The target was the HTH OST-type domain of meiosis regulator and mRNA stability factor 1 from Bos taurus.

Target sequence: RTKQFSKDVVDLLRHQPHFRMPFNKFIPSYHHHFGRQCKLAYYGFTKLLELFEAIPDILQVLECGEEKILTLTEVE

Starting minibinder sequence: MLEALRREIARLARRGDKESLFEMLEELTLLLGAVEEAERVSGREMRAALEALRIARRAIRRNRHYFDGLTLYWWRALRREIEEELRRKAQ

A model of the two together, with the target as the first chain:
């Protein structure tokens, strides 16, 4: 099931500047891009961070000061 | 369980700091999922879910400065979706 989420992540982030976005904007941006809610429980998680940690080959979470930034693992 | 989600949403809303409020937003997506998974929602569960939405709405309005327009649009859509699903599952 996380393979389906990984495809969504790649699609969403490739449309972001430098293939990066703030962690706190992921869920609203997902909804805006796909027209549907991001449903963590469908993938077996209750925390978004846990879901991201399950796909490290696709997405990395970077700590920039007090802010978390999402980036594609294979971004140029 | 809807009651557990209401309690956690209330706890996070009471904290009111930025981190807690964004965690509350995540809990709200779990609330939608829980209602969708339920075959039916009892009157007690209905009241818990509606109370959770009321608590979240107040917390977001009191702390608007943490949220941009995209997030507020998403919240309004999410609330509508939860309310619609609750209506479908009412006894």
């Amino acid at each position: 099931r996380t393979k389906q989420f990984s495809k969504d992540v790649v699609d969403l982030l490739r449309h972001q500047p430098h293939f990066r976005m703030p962690f706190n904007k992921f869920i609203p941006s997902y909804h805006h891009h796909f027209g549907r809610q991001c449903k963590l429980a469908y993938y077996g998680f209750t925390k978004l961070l846990e879901l991201f940690e399950a796909i490290p080959d696709i997405l990395q979470v970077l700590e920039c000061g007090e802010e978390k930034i999402l980036t594609l693992t294979e971004v140029e | 369980m809807l009651e557990a989600l209401r309690r956690e949403i209330a706890r996070l809303a009471r904290r009111g700091d930025k981190e807690s409020l964004f965690e509350m937003l995540e809990e709200l997506t779990l609330l939608l999922g829980a209602v969708e998974e339920a075959e039916r929602v009892s009157g007690r569960e209905m009241r818990a879910a509606l109370e959770a939405l009321r608590i979240a709405r107040r917390a977001i309005r009191r702390n608007r400065h943490y949220f941009d327009g995209l997030t507020l649009y998403w919240w309004r859509a999410l609330r509508r979706e939860i309310e619609e699903e609750l209506r479908r599952k009412a006894q």

Nothing was measured in the laboratory: the structures were predicted, and each effect was judged by a computed score for the interface.

## Design 1: L25F/E26M/T29V

The mutations L25F/E26M/T29V, in binder helix 2, were predicted to diminish binding relative to the starting design. M26 lay against target I27 and L48 but lacked the glutamate's hydrogen bond to the L48 backbone, and V29 lost threonine's contact with I27. The salt bridge from binder E27 to target K47 also disappeared, while position 25 made no consistent contact before or after.

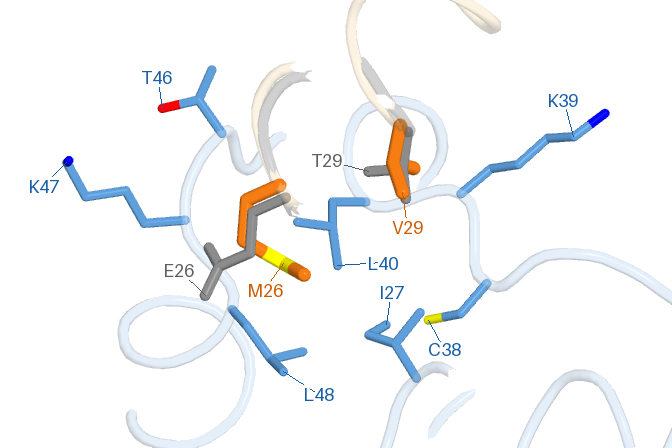
E26M/T29V near target I27, K47 and L48, with old side chains in gray, new ones in orange and target residues in blue. The close-ups each come from a single predicted structure, whose polar contacts are dashed; the text follows the consensus of the predictions, so the two can differ.

## Design 2: F22Q/W74Y

Predicted affinity decreased sharply with F22Q/W74Y. Binder F22 had rested on target N24, while W74, in helix 4, had covered target I27, P28 and H31 and hydrogen-bonded to Q37. The mutant could not be placed reliably, so lost aromatic surface was only a possible explanation.

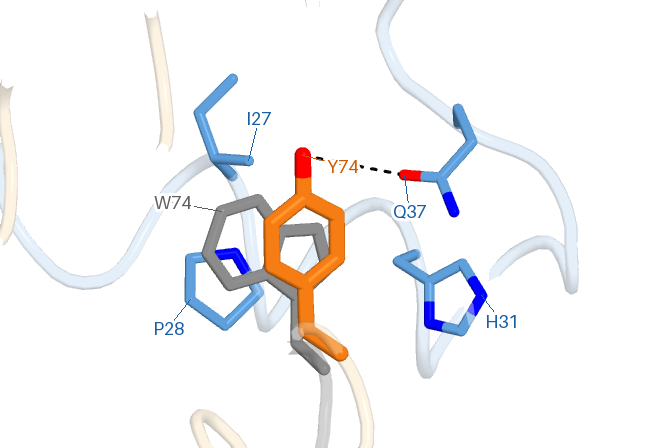
W74Y beside target I27, P28, H31 and Q37.

## Design 3: F22Y/L25F/W74Y

F22Y/L25F/W74Y was inferior to the starting design by the score. Y22 reached target K25 as well as N24, and Y74 kept the tryptophan's partners. However, binder T29 lost target I27, and binder L70 lost target P28 and S29, suggesting looser packing nearby.

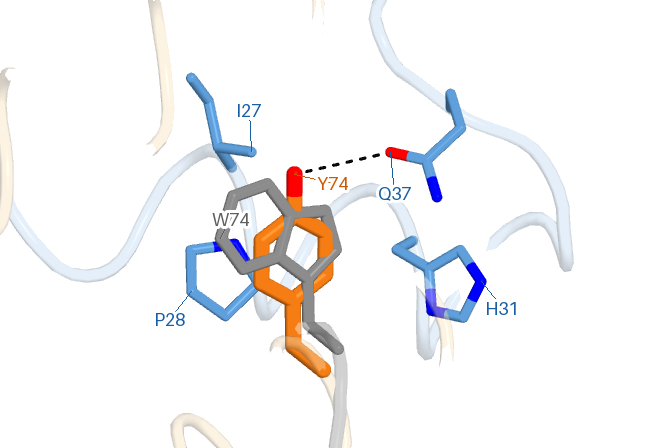
W74Y with target I27, P28, H31 and Q37.

## Design 4: T71V/W74D/E81Y

T71V/W74D/E81Y, all in helix 4, was computed to be strongly unfavorable. The original residues had spanned target I27, P28, H31 and Q37, and no dependable binding mode emerged without them. A small, charged aspartate would plausibly replace a broad indole ring poorly.

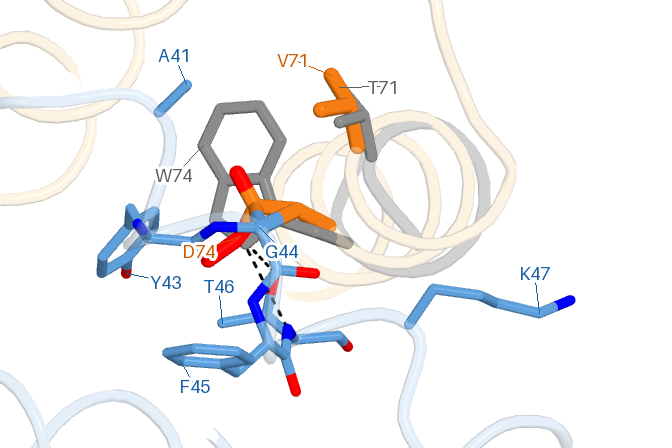
W74D/T71V near target Y43, F45 and T46, with the old binder overlaid on the new pose.

## Design 5: E23W/E81S

The predicted effect of E23W/E81S was strongly negative. Binder E23 had no consistent partner, whereas E81 had hydrogen-bonded to target Q37. Serine may have been too short to reach, or the added tryptophan disruptive, but the modelled complex was too uncertain to tell.

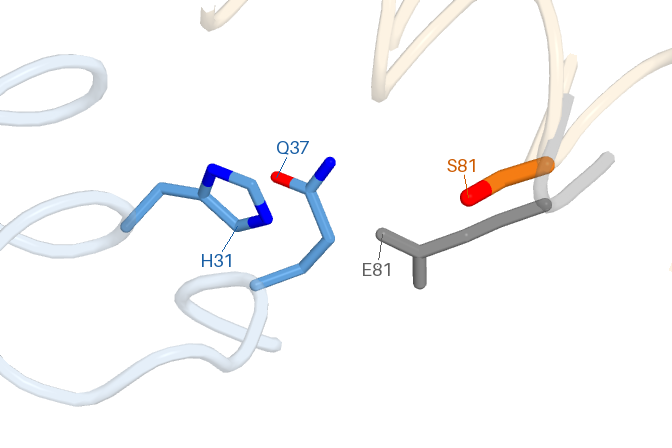
E81S near target H31 and Q37.

## Design 6: E36W/W74A

E36W/W74A was predicted to diminish binding greatly. It removed both the carboxylate that paired with target K39 and the ring that covered target I27, P28 and H31. Either loss could explain why the binder found no convincing position.

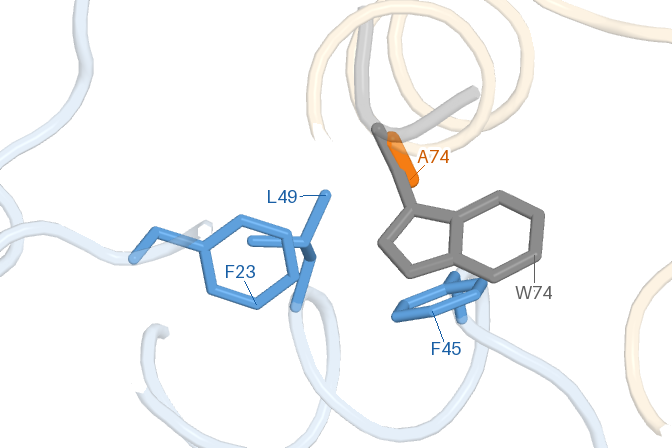
W74A near target F23, F45 and L49, with the old binder overlaid on the new pose.

## Design 7: L32S/W74H

By the score, L32S/W74H was far inferior to the starting design. S32 replaced leucine's packing against target Q37 with a hydrogen bond. H74 still met target I27, P28 and H31, but its hydrogen bond moved from Q37 to H31, and binder T29 left I27. The smaller, more polar side chains probably buried less nonpolar surface.

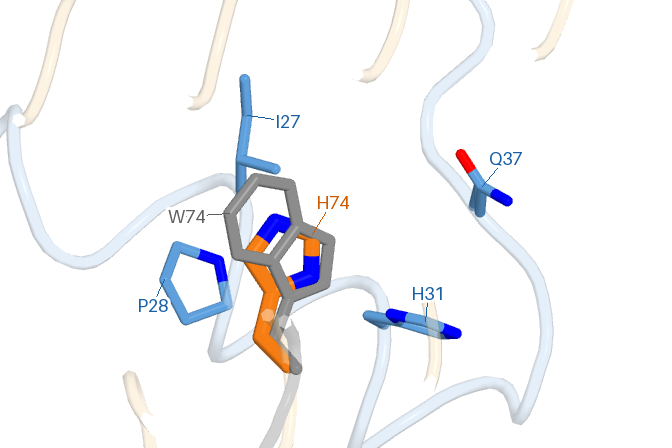
W74H against target I27, P28, H31 and Q37.

## Design 8: L32Y/T71W/W74I

With L32Y/T71W/W74I, predicted affinity decreased steeply. Binder L32 had touched target Q37, and T71 and W74 had shared target P28; the new contacts could not be established. In this combination, a tryptophan one helical turn earlier apparently could not substitute for W74.

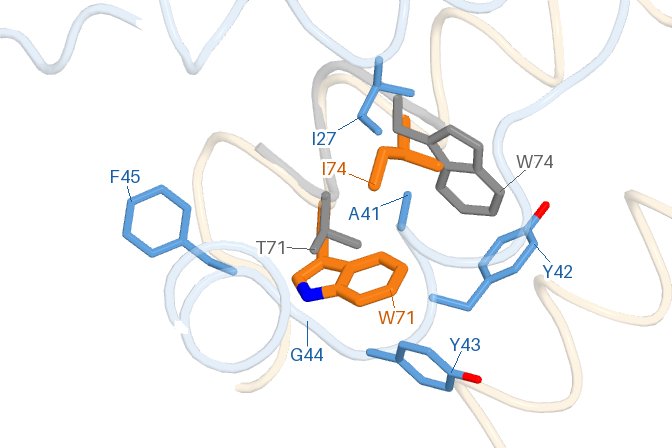
W74I/T71W near target I27, Y42 and F45, with the old binder overlaid on the new pose.

## Design 9: E26Y/L78Y

E26Y/L78Y left predicted affinity essentially unchanged and was not retained. Y26 exchanged the hydrogen bond to the target L48 backbone for bonds to the A41 and F45 backbones and broader packing, while Y78 stayed on target Q37. Losses elsewhere, including binder E27's salt bridge to target K47, may have offset the gains.

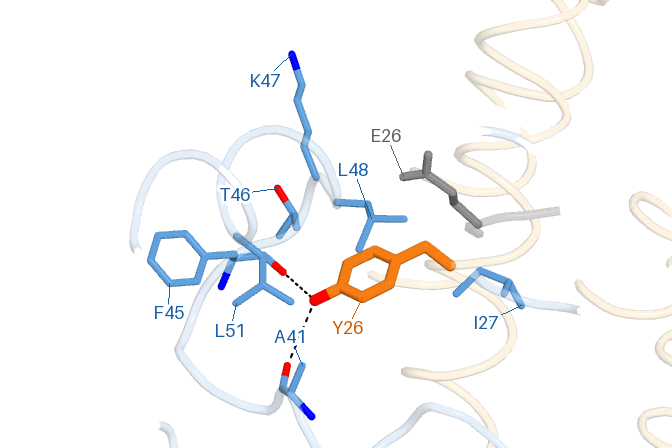
E26Y among target I27, A41, F45 and L48.

## Design 10: K18Y/T29I

K18Y/T29I, in helix 2, was computed to be highly unfavorable. Binder K18 had only grazed target N24, and T29 had contacted target I27. With no trustworthy model of the new complex, these modest contacts left the size of the effect unexplained.

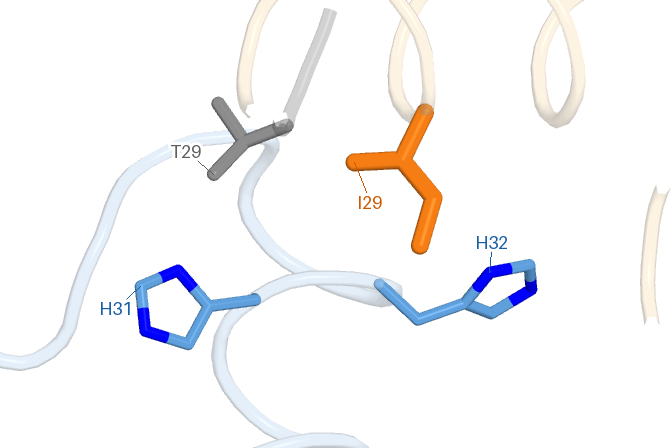
T29I near target H31 and H32, with the old binder overlaid on the new pose.

## Design 11: R44E/T71E/W74Y

R44E/T71E/W74Y had a large negative predicted effect. E71 traded threonine's contact with target P28 for a salt bridge to K25, Y74 kept the tryptophan's partners, and position 44 in helix 3 remained outside the interface. Binder T29 again lost target I27, but the contacts did not fully explain the decline.

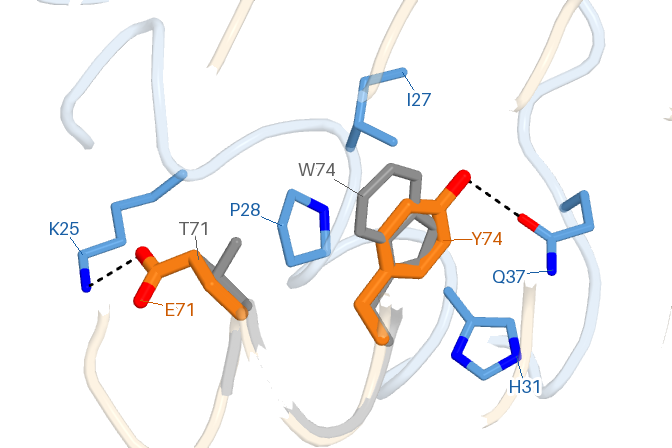
W74Y/T71E with target K25, I27, P28, H31 and Q37.

## Design 12: L25F/L78I

L25F/L78I was predicted to boost binding and became the running best. I78 lay against target Q37 as leucine had, and F25 still had no regular partner. Binder E26 gained packing against target L40 and L48, suggesting a subtly improved fit that could not be assigned to either mutation alone.

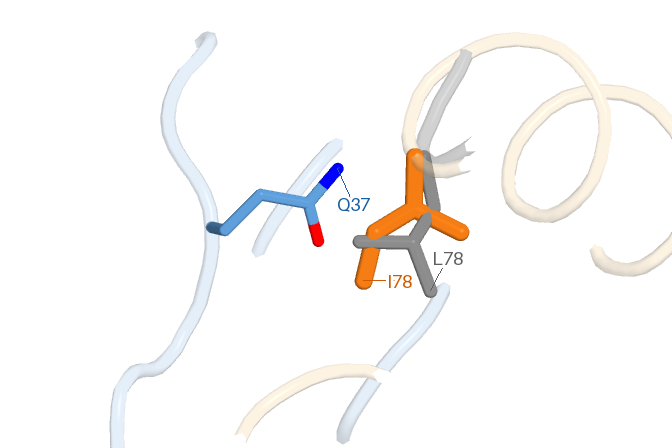
L78I beside target Q37.

## Design 13: F22T/L70M

Added to design 12, F22T/L70M was computed to be neutral and was not kept. T22 touched target F23 as well as N24, and M70 preserved leucine's contacts with target P28, S29 and H32. Both positions appeared to tolerate some variation.

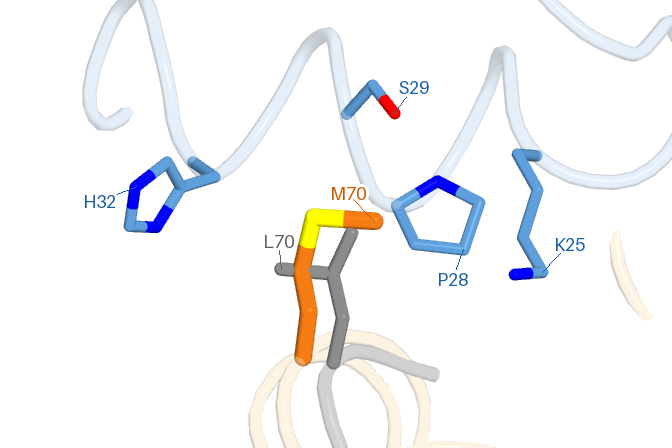
L70M against target P28, S29 and H32.

## Design 14: E27T/G33E

Predicted affinity increased when E27T/G33E was added to design 12, giving a new running best. T27 gave up the salt bridge to target K47. Where glycine had made no lasting contact, E33 extended from helix 2 along target K39, L40 and A41 and hydrogen-bonded to the backbone of L40, A41 and Y42. Carboxylates suit the exposed backbone amides at the start of a helix, and this gain probably outweighed the lost charge pair.

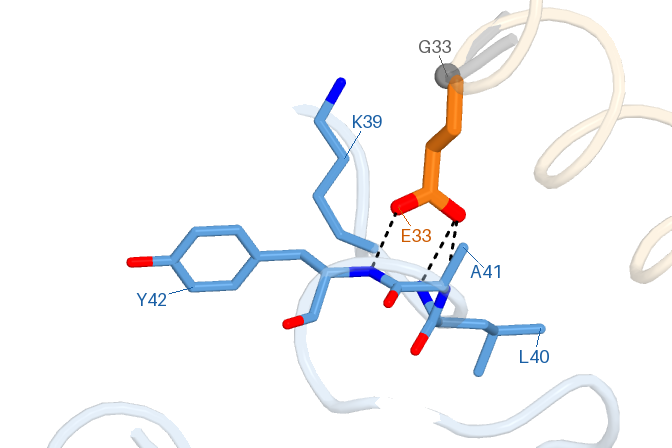
G33E with target K39, L40, A41 and Y42.

## Design 15: A48I/A77S

A48I/A77S was about level by the score with design 14, which remained the running best. This was consistent with the positions involved: binder residue 48, in helix 3, never engaged the target, and residue 77 only brushed target H31 and Q37 as either alanine or serine.

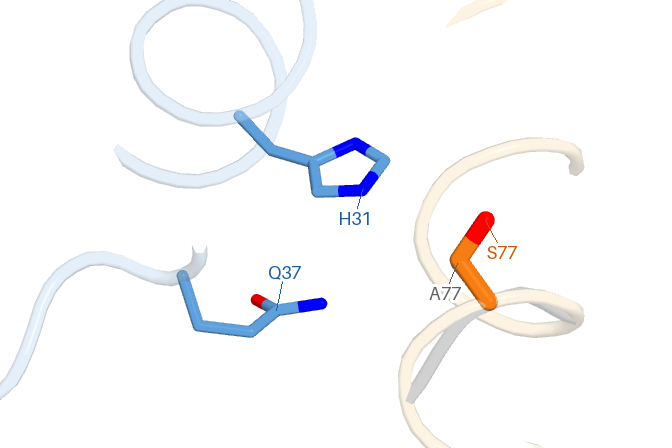
A77S near target H31 and Q37.

## Design 16: L32Y/T71D/E83L

The predicted effect of L32Y/T71D/E83L was slightly positive, and all three mutations joined the running best. D71 exchanged contact with target P28 for a salt bridge to K25, Y32 stayed on target Q37, and position 83 remained unengaged. Binder F25 now reached target P28, while E26 gained target I27 but lost L40 and K47. These trades may explain the small margin.

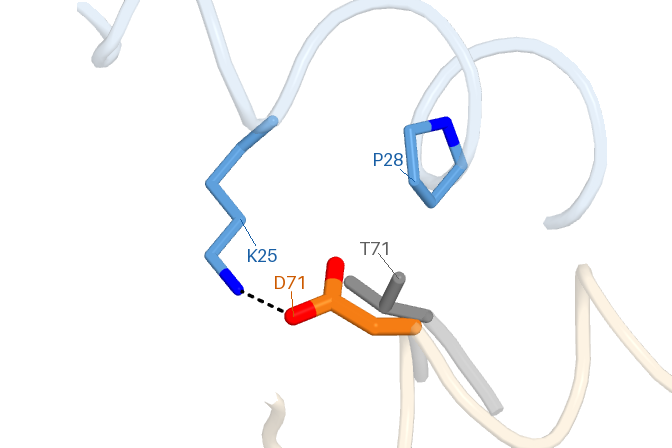
T71D beside target K25 and P28.

## Design 17: E26Q/E33G

Relative to design 16, E26Q/E33G was computed to be unfavorable. Q26 preserved the glutamate's contacts with target I27 and L48, including the backbone hydrogen bond. G33, however, lost the whole target K39–Y42 segment, and binder L30 lost target L40 and A41. Together with design 14, this pointed to removal of E33 as the likelier cause.

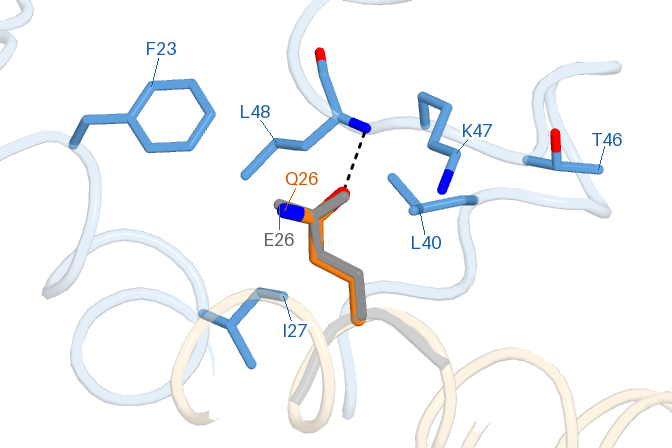
E26Q among target I27, L40, K47 and L48.

## Design 18: E33Q/E36D/W74Y

E33Q/E36D/W74Y was far inferior to design 16 by the score. Neutral Q33 lost packing against target L40 and the hydrogen bond to Y42, although D36 kept the salt bridge to target K39. Y74 still hydrogen-bonded to target Q37 but no longer packed against it. Both interface helices thus appeared to lose some grip.

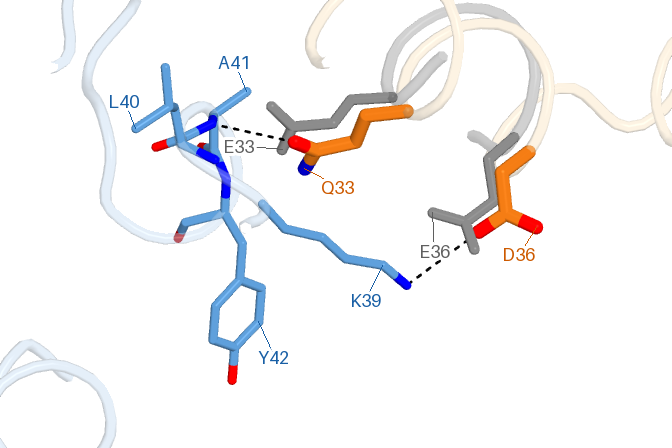
E33Q/E36D with target K39, L40, A41 and Y42.

## The resulting binder

Design 16 was the best overall and was far superior to the starting design by the score. It carried L25F/E27T/L32Y/G33E/T71D/L78I/E83L.

Final sequence: MLEALRREIARLARRGDKESLFEMFETLTLLYEAVEEAERVSGREMRAALEALRIARRAIRRNRHYFDGLDLYWWRAIRREILEELRRKAQ

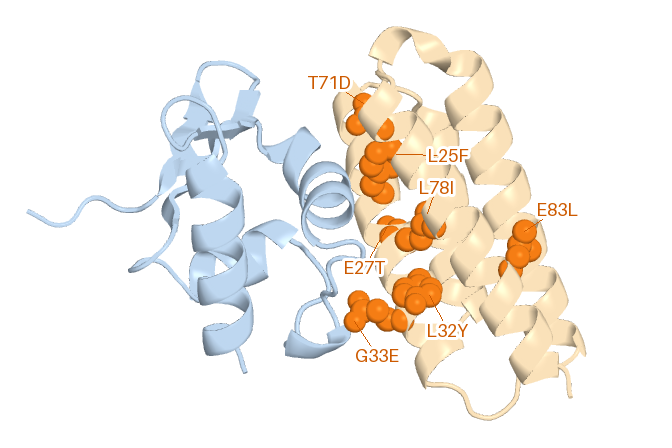
The final complex, with the target in pale blue, the binder in pale orange and side chains that differ from the start as orange spheres.

The predictions favored a binder that engaged this target through helices 2 and 4, with two apparent anchors. One was tryptophan at binder position 74, spread across target I27, P28, H31 and Q37. The other was glutamate at position 33, bonded to the target backbone from L40 to Y42.

Around these, the favored designs had a side chain at binder position 26 that could hydrogen-bond to the target backbone, and nonpolar or aromatic packing at positions 25, 30, 32, 70, 73 and 78. Binder acids complemented the target's lysines, E36 pairing with K39 and D68 and D71 with K25, while binder E81 hydrogen-bonded to target Q37. The salt bridge from position 27 appeared dispensable.

The predictions argued most consistently against replacing W74: every design that did so was inferior by the score, although each also carried other mutations. With the same caveat and fewer examples, they disfavored glycine or glutamine at position 33, valine or isoleucine in place of T29, and the loss of E81.